# Tuning a nanobody against a bacterial PepSY domain

The starting design is a 114-residue nanobody that lays its CDR2 across the strands of a bacterial PepSY domain-containing protein, with CDR1 and CDR3 reaching acidic loop residues nearby.

The target, possibly one domain of the full protein: MSDSDTSSDNKVTRSNVIDKVEAYEGHPLDTDTYTFKEPEQNEDGDWGFSILDKEGNLEGSYIVTSDGEVTKYDENGGEIE

The starting binder: DVQLQESGGGLVQAGGSLRLSCAASGSVRSFKSMGWWRQAPGKEREFVARILYRITTILADSVKGRFTISIDSAENTLALQMNRLKPEDTAVYYCFARGSTQYWGQGTQVTVSS

Modelled complex:
Amino acid sequence: MSDSDTSSDNKVTRSNVIDKVEAYEGHPLDTDTYTFKEPEQNEDGDWGFSILDKEGNLEGSYIVTSDGEVTKYDENGGEIE
Amino acid sequence: DVQLQESGGGLVQAGGSLRLSCAASGSVRSFKSMGWWRQAPGKEREFVARILYRITTILADSVKGRFTISIDSAENTLALQMNRLKPEDTAVYYCFARGSTQYWGQGTQVTVSS
């Protein structure tokens, strides 16, 4: 459970964060090839979750800021488009 | 202007542990990422660990399972817990933070003896 003490308007939520990432990618996430970890939120309302292969190795990550900006990162934390 | 100040380095025997700390003069909430790099004598600086938006942690393969990175927002510090240290971990460890630009600490020496 996240504790949001300053926001009355939650633009990105647990229920829509995956939708934001899929819109960014332009396709559904490939759950046959990868495991996507449960999204986690920081105190500023930003979201993050990891992309793992089926062996559990980190392949990359997504960050979705509280205002909906999506960035994808490689396995070393470098930004990718 | 941001300053990063490392502490916790030193000499430790192989198999031992150290905890590095990095105090930031600016709020840790203002950075997109924070992390640690290291440089051994005669080698290029190499990535150790990074935390994105205080949420997602990424560790280099060589330290995965042995090191843990964390941020304490209340203390405004970044930490690196280093367990099961090996002589190969001997290096100067640098704290970094990325916001609009990238900031580096001065480095702290970690020496692991057999």

Numbering runs sequentially along each chain and follows no antibody scheme. The binder's Leu52, Tyr53 and Ile55 cover a strand surface that includes the target's Trp47, Ile63 and Tyr73. Around them, binder Arg29 and Arg54 meet the target's Glu43–Asp44 loop, while binder Arg50, Ile58 and Arg98 reach the loop running from Asp74 to Glu79.

All structures and mutational effects here are inferred from computational prediction, and none is measured. Each mutant is built on the best design so far, the template, and compared with it.

## R29L

Arg29 in CDR1 rests against the target's Glu43 and forms a salt bridge with Asp44. Our model estimates that R29L greatly diminishes binding. The mutant has no reliable docked position, so there are no new contacts to read. Leucine cannot pair with a carboxylate, which is the likely problem, and the template keeps its arginine.

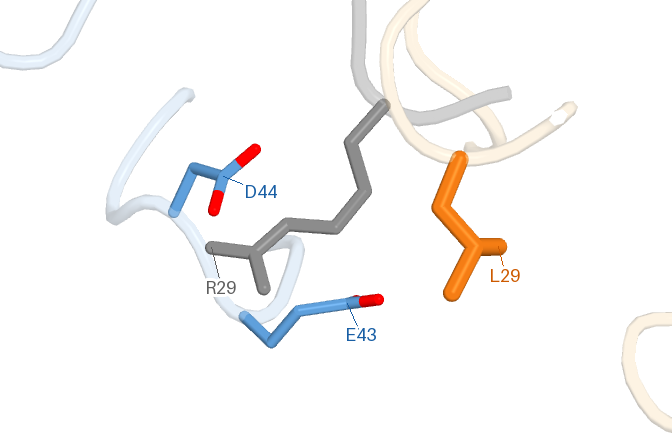
R29L beside target Glu43 and Asp44, with the old side chain in gray, the new one in orange and target residues in blue. Each close-up shows one of several predicted models, with close polar atoms joined by dashes; the description keeps to bonds found in a majority of the models.

## R54N, I55H and I58Y

In CDR2, Arg54 pairs with target Glu43 and Asp44, Ile55 sits among target residues 40–42 and 46–48, and Ile58 touches target Leu58 and Asn76. With these mutations, the predicted interaction is severely undermined. The model cannot place the binder with confidence. Losing a charge and an aliphatic contact together could explain that, but no single mutation can be blamed, and none is kept.

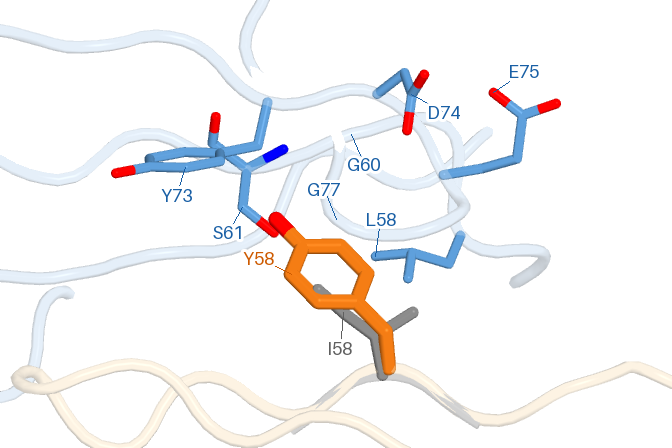
I58Y, with the mutant laid onto the earlier pose, near target Leu58, Ser61, Tyr73 and Glu75.

## R50S

Binder Arg50 hydrogen-bonds to the backbone of target Asn76 and Gly77 and lies against Gly77. With R50S on the binder, predicted binding is up, and this mutant becomes the template.

Serine only grazes Gly77. Binder Ile58 picks up target Glu75, while Ile55 loses target Glu40, Asp46 and Gly48. These contacts do not readily explain a gain. Perhaps a long arginine costs more to accommodate beside this loop than its hydrogen bonds repay.

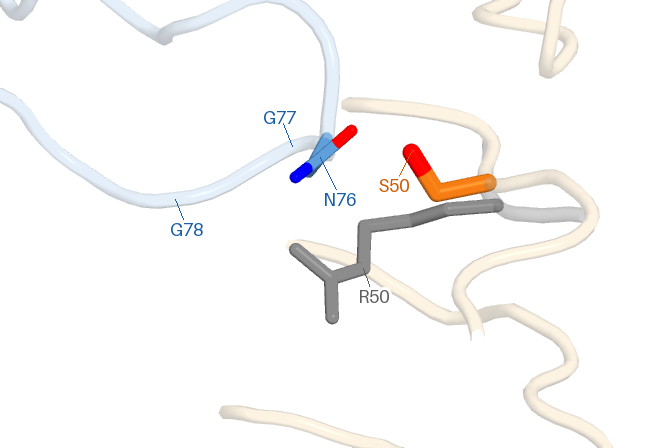
R50S next to target Asn76, Gly77 and Gly78.

## R29H, L52S and I55W

Binder Arg29 now bridges to both target Glu43 and Asp44, Leu52 lies on target Ile63 and Tyr73, and Ile55 meets target Gln41, Asn42 and Trp47. For this triple mutant, modelled affinity falls far below the template's. No trustworthy pose emerges, and the set is dropped. It removes a dependable charge, shrinks one hydrophobic side chain and greatly enlarges another, any of which might be responsible.

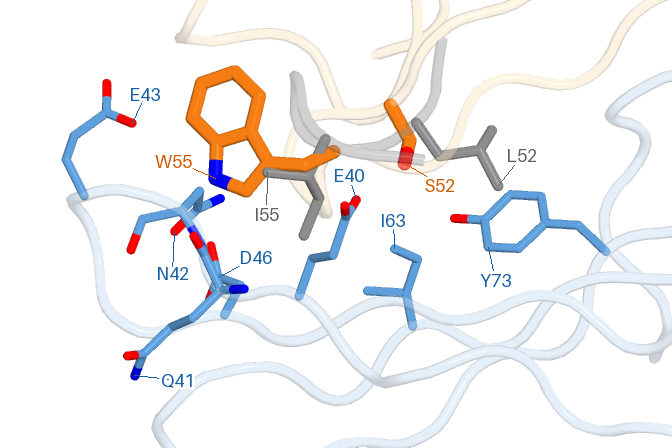
I55W and L52S, with the mutant laid onto the earlier pose, near target Glu40, Gln41, Asn42, Ile63 and Tyr73.

## R29M

Methionine offers a long, flexible side chain without the charge that pairs binder Arg29 with target Glu43 and Asp44. The model estimates that R29M sharply weakens binding. Met29 hardly reaches Glu43 and both salt bridges are gone, although binder Ile55 regains target Glu40 and Asp46. Taken with the leucine result, this suggests that the position needs arginine's charged tip, so Arg29 stays.

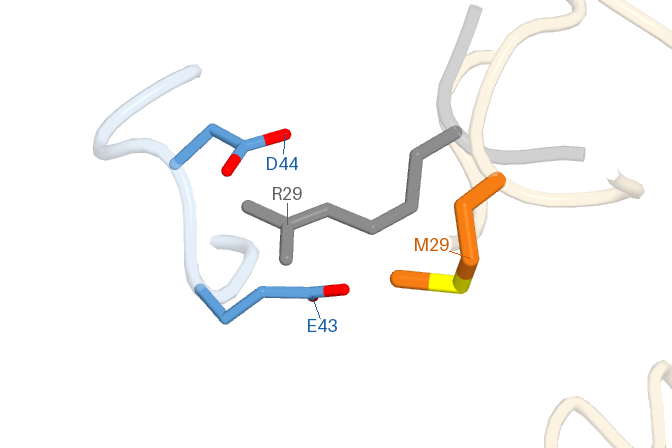
R29M beside target Glu43 and Asp44.

## T56I

Thr56 in CDR2 only brushes the target's Gly48, Phe49, Ser50, Ser61 and Ile63. Owing to T56I, the computed interaction is reinforced, and the mutation joins the template.

Ile56 settles against target Gly48, Phe49 and Ser61. Its neighbour Ile55 recovers target Glu40, Asp46 and Gly48, while Ile58 lets go of target Glu75. Isoleucine keeps threonine's beta branch but replaces the hydroxyl with a larger nonpolar group, which probably fills spare room over the strands.

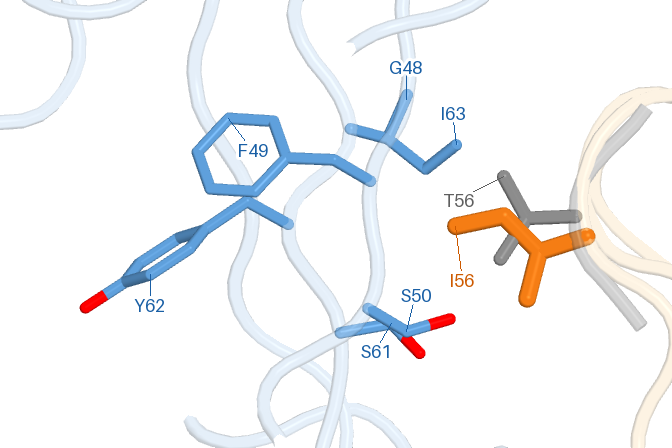
T56I over target Gly48, Phe49, Ser50, Ser61 and Ile63.

## S100G

Ser100 in CDR3 makes no lasting contact with the target. With S100G on the binder, predicted binding is about flat. Glycine makes no lasting contact either, and any added flexibility seems to matter little. The template is unchanged.

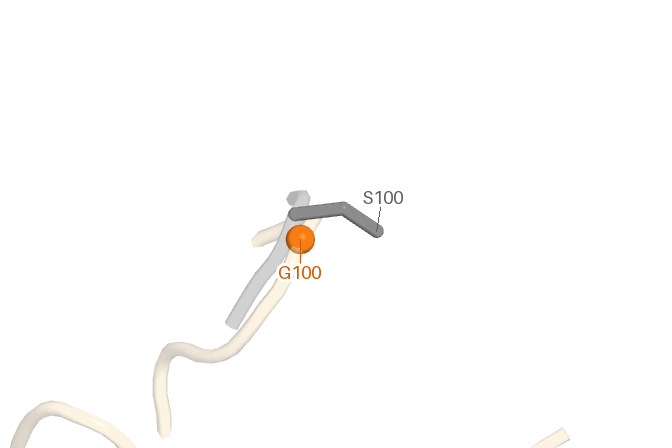
S100G, with no target residue close enough to be drawn.

## L52V, R54Q and I58Y

Binder Leu52 touches target Ile63, Tyr73 and Gly77, Arg54 pairs with target Glu43 and Asp44, and Ile58 rests on target Leu58 and Asn76. This mutant's expected affinity is much lower than the template's, and it is set aside.

Val52 loses Gly77, Gln54 merely skims target Asn42 and Asp44, and Ile55 loses target Asp46. Tyr58, however, spreads over target Leu58, Gly60 and residues 75–77 and hydrogen-bonds to Ser61, while binder Ser50 bonds to the Asn76 backbone. The lost salt bridges may outweigh these additions, though this mutant cannot separate the effects.

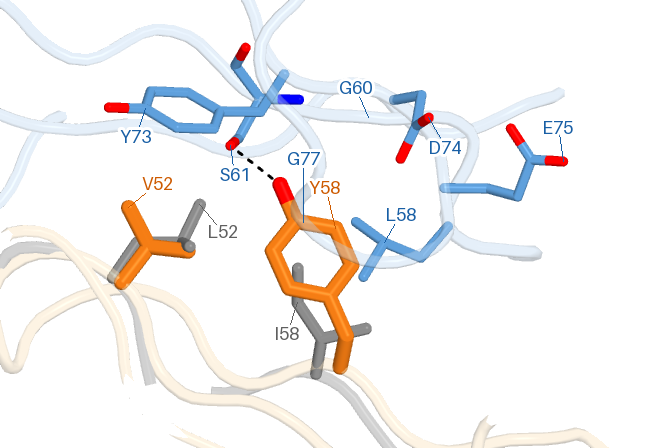
I58Y and L52V near target Leu58, Gly60, Ser61, Tyr73 and Gly77.

## L52V

Here the only change shortens binder Leu52, which contacts target Ile63, Tyr73 and Gly77. Our model estimates that L52V leaves binding essentially unchanged. Valine holds Ile63 and Tyr73 and gives up Gly77, so that last contact looks dispensable. The preceding loss therefore probably involves R54Q, I58Y or the combination. Leu52 remains in the template.

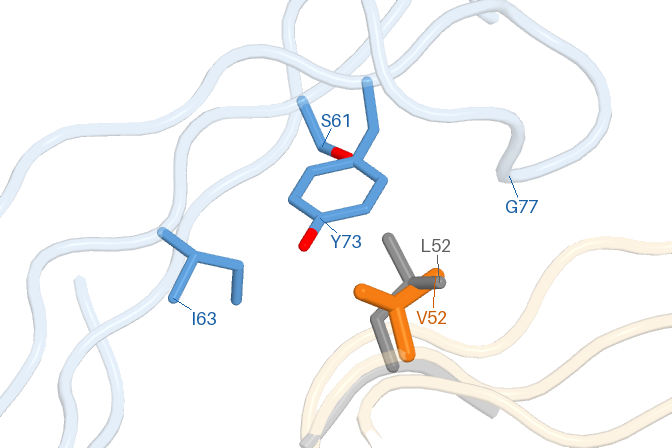
L52V among target Ser61, Ile63, Tyr73 and Gly77.

## I58F

An aromatic ring replaces binder Ile58, which lies against target Leu58 and Asn76. Because of I58F, the predicted interaction is weakened. Phe58 keeps both partners and adds target Glu75 and Gly77. Elsewhere, binder Ser73 gains a hydrogen bond to target Glu43, and binder Phe47 loses target Asn76. The ring may nudge the nanobody into a less favorable seat despite touching more of the target. Ile58 is retained.

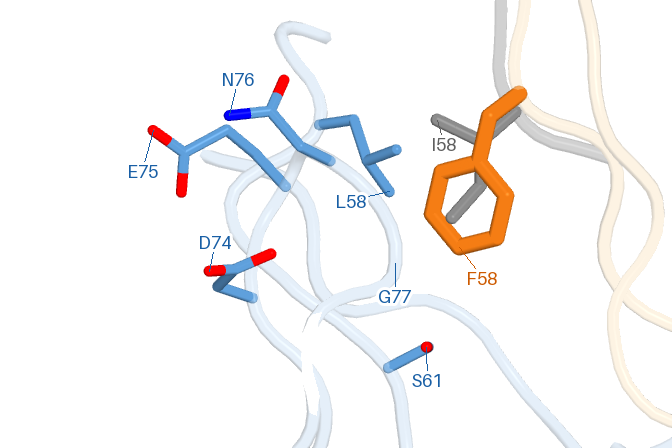
I58F near target Leu58, Glu75, Asn76 and Gly77.

## Y53L

Binder Tyr53 lies against target Asp46, Ile63 and Thr65, and its backbone hydrogen-bonds to target Asn42. With Y53L, computed binding is far down against the template. Leucine preserves the backbone bond and the Asp46 and Ile63 contacts but misses Thr65, and binder Ile55 loses target Gln41. The reach and flat face of tyrosine seem to matter, and it stays.

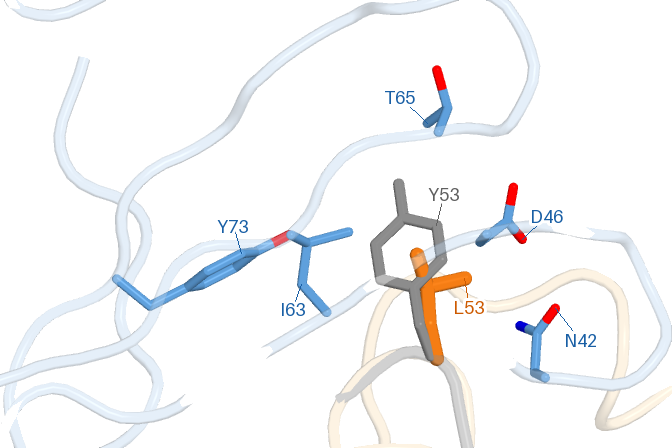
Y53L beside target Asn42, Asp46, Ile63 and Thr65.

## R98L

In the current template, Arg98 of CDR3 makes only glancing contact with target Glu79. The R98L mutant roughly matches the template in predicted affinity. Leucine is similarly marginal at Glu79, and binder Leu52 loses target Ile63. This peripheral charge apparently contributes much less than Arg29 does. The mutation is not carried forward.

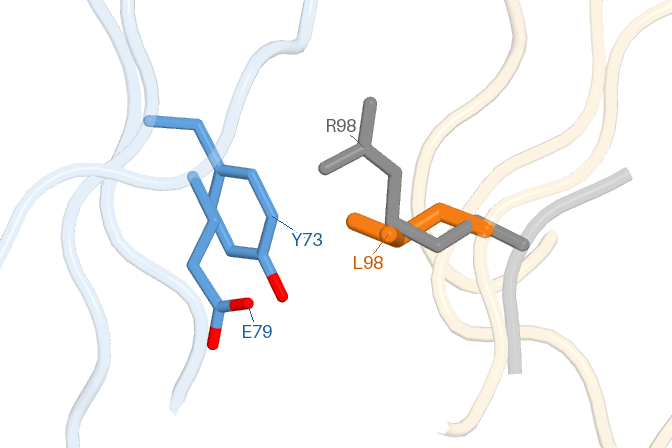
R98L near target Tyr73 and Glu79.

## I55N

Binder Ile55 nestles among the target's Glu40, Gln41, Asn42, Asp46, Trp47 and Gly48. The model estimates that I55N drastically reduces binding. It finds no dependable pose, and isoleucine is kept. Although many of these neighbours are polar, their backbones and side-chain carbons can form a snug seat for a hydrocarbon. An amide there would probably shed water without finding good replacement hydrogen bonds.

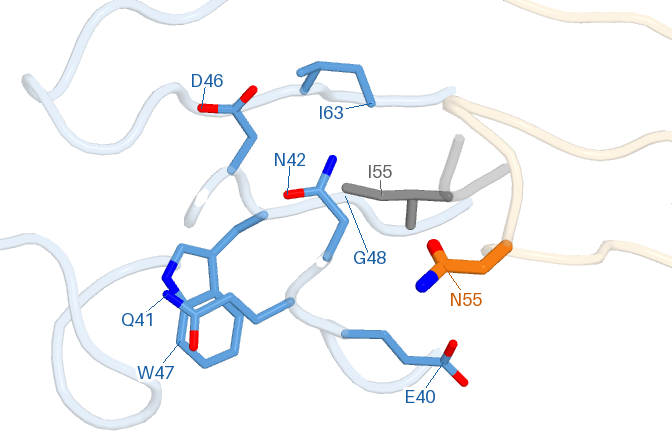
I55N among target Glu40, Gln41, Asn42, Asp46, Trp47 and Gly48.

## R54K

This mutation conserves the positive charge with which binder Arg54 engages target Glu43 and Asp44. With R54K, the modelled interaction is undermined. Lysine finds no stable partner, binder Arg29 loses its own bridges to the same acids, and Leu52 slips off target Ile63. Arginine's longer reach and broad guanidinium group likely help organize this whole corner, so the template keeps it.

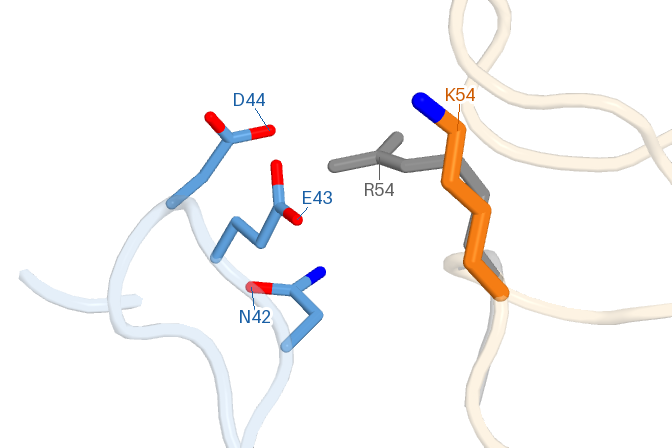
R54K beside target Asn42, Glu43 and Asp44.

## M34L, T101R and Q102K

Met34 in CDR1 and Thr101 and Gln102 in CDR3 have no persistent contact with the target. With these mutations on the binder, predicted binding is up, and all three enter the template.

The new residues make no persistent contact either, and binder Ile58 loses target Asn76, so the contacts do not explain the gain. Added positive charge may attract this acidic target from a distance, or Leu34 may adjust the packing beneath the loops. Their individual contributions are unknown.

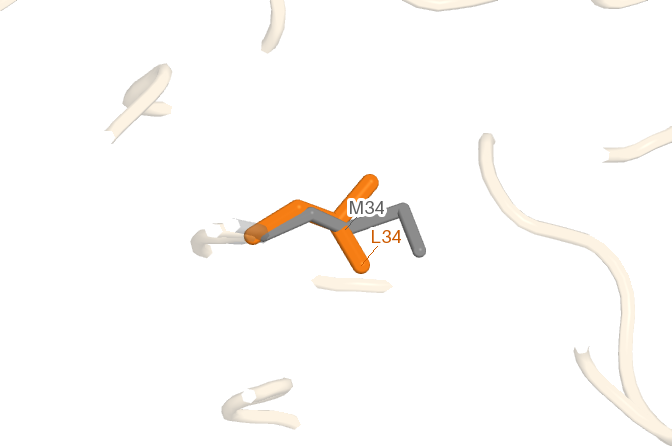
M34L, with no target residue near enough to be drawn.

## Y53I

A beta-branched side chain replaces binder Tyr53, whose ring still covers target Asp46, Ile63 and Thr65. The mutant's computed affinity is greatly decreased relative to the template. Ile53 keeps the backbone bond to target Asn42 but trades Thr65 for Trp47, while binder Ile55 loses target Asp46, Trp47 and Gly48. As with leucine, removing the ring loosens the neighbour, which suggests that Tyr53 helps seat Ile55. Tyrosine stays.

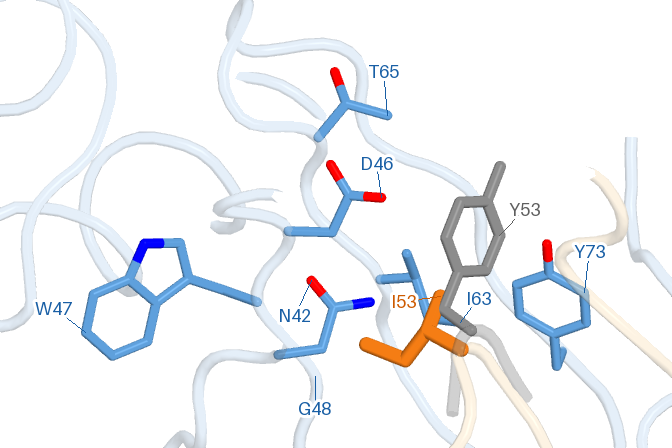
Y53I near target Asn42, Asp46, Trp47, Ile63 and Thr65.

## R54D

This mutation reverses the charge of binder Arg54, the partner of target Glu43 and Asp44. Our model estimates that R54D diminishes binding, and it is not adopted. Asp54 only grazes target Asn42. Elsewhere, binder Ser50 and Ile58 gain contacts with target Asn76, and Leu52 with target Gly77. Repulsion may contribute, but since lysine also falls short, the shared cause is probably the loss of arginine's particular salt bridges.

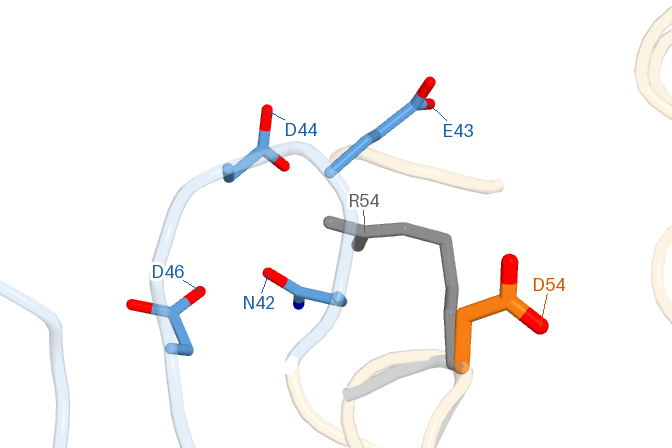
R54D beside target Asn42, Glu43, Asp44 and Asp46.

## I56L

Binder Ile56, resting on target Gly48, Phe49 and Ser61, is exchanged for its isomer. After I56L, the predicted interaction is essentially undisturbed. Leucine holds Gly48 and Phe49 and loses Ser61, suggesting that nonpolar bulk matters more here than branching. The template retains isoleucine.

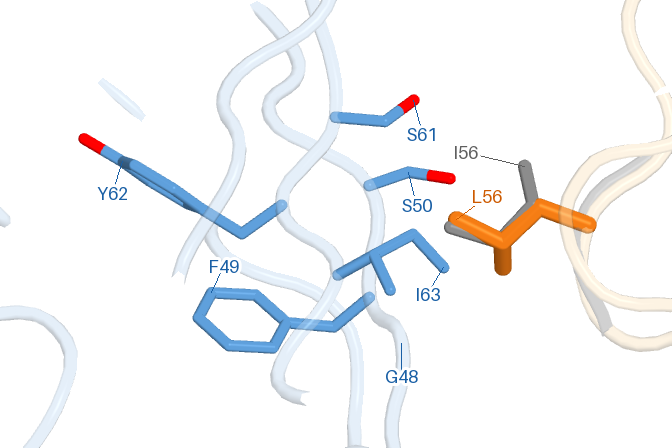
I56L over target Gly48, Phe49, Ser61 and Ile63.

## The final design and what this target wants

The best design carries M34L, R50S, T56I, T101R and Q102K. It has a confidently modelled interface and is predicted to bind far better than the starting nanobody.

Its sequence: DVQLQESGGGLVQAGGSLRLSCAASGSVRSFKSLGWWRQAPGKEREFVASILYRIITILADSVKGRFTISIDSAENTLALQMNRLKPEDTAVYYCFARGSRKYWGQGTQVTVSS

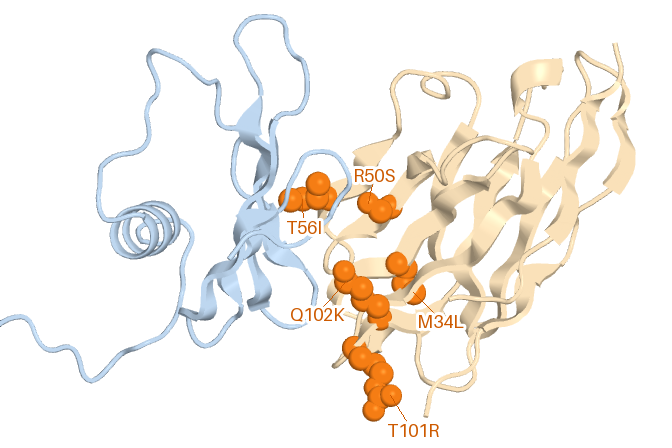
The whole final complex, with the target in pale blue, the binder in pale orange and side chains that differ from the start as orange spheres.

The predictions favor a closely fitted, largely hydrophobic CDR2 on the target's strands. That means a tyrosine at binder position 53 reaching target Thr65, an isoleucine at 55 beside target Trp47, and isoleucine or leucine at 56 over target Gly48 and Phe49. Either leucine or valine serves at 52, against target Ile63 and Tyr73.

They also favor arginines at binder positions 29 and 54, both engaging target Glu43 and Asp44, whereas the arginine at 98 appears replaceable. Beside the target's Asn76–Gly77 loop, modest size is preferred: serine over arginine at binder position 50, and isoleucine over phenylalanine at 58. Extra positive charge in CDR3 may help, though it appears only together with M34L.

On these predictions, the binder changes to avoid are an uncharged residue at 29, an aliphatic one at 53, a polar one at 55, an aromatic ring at 58, and replacing Arg54, even with lysine.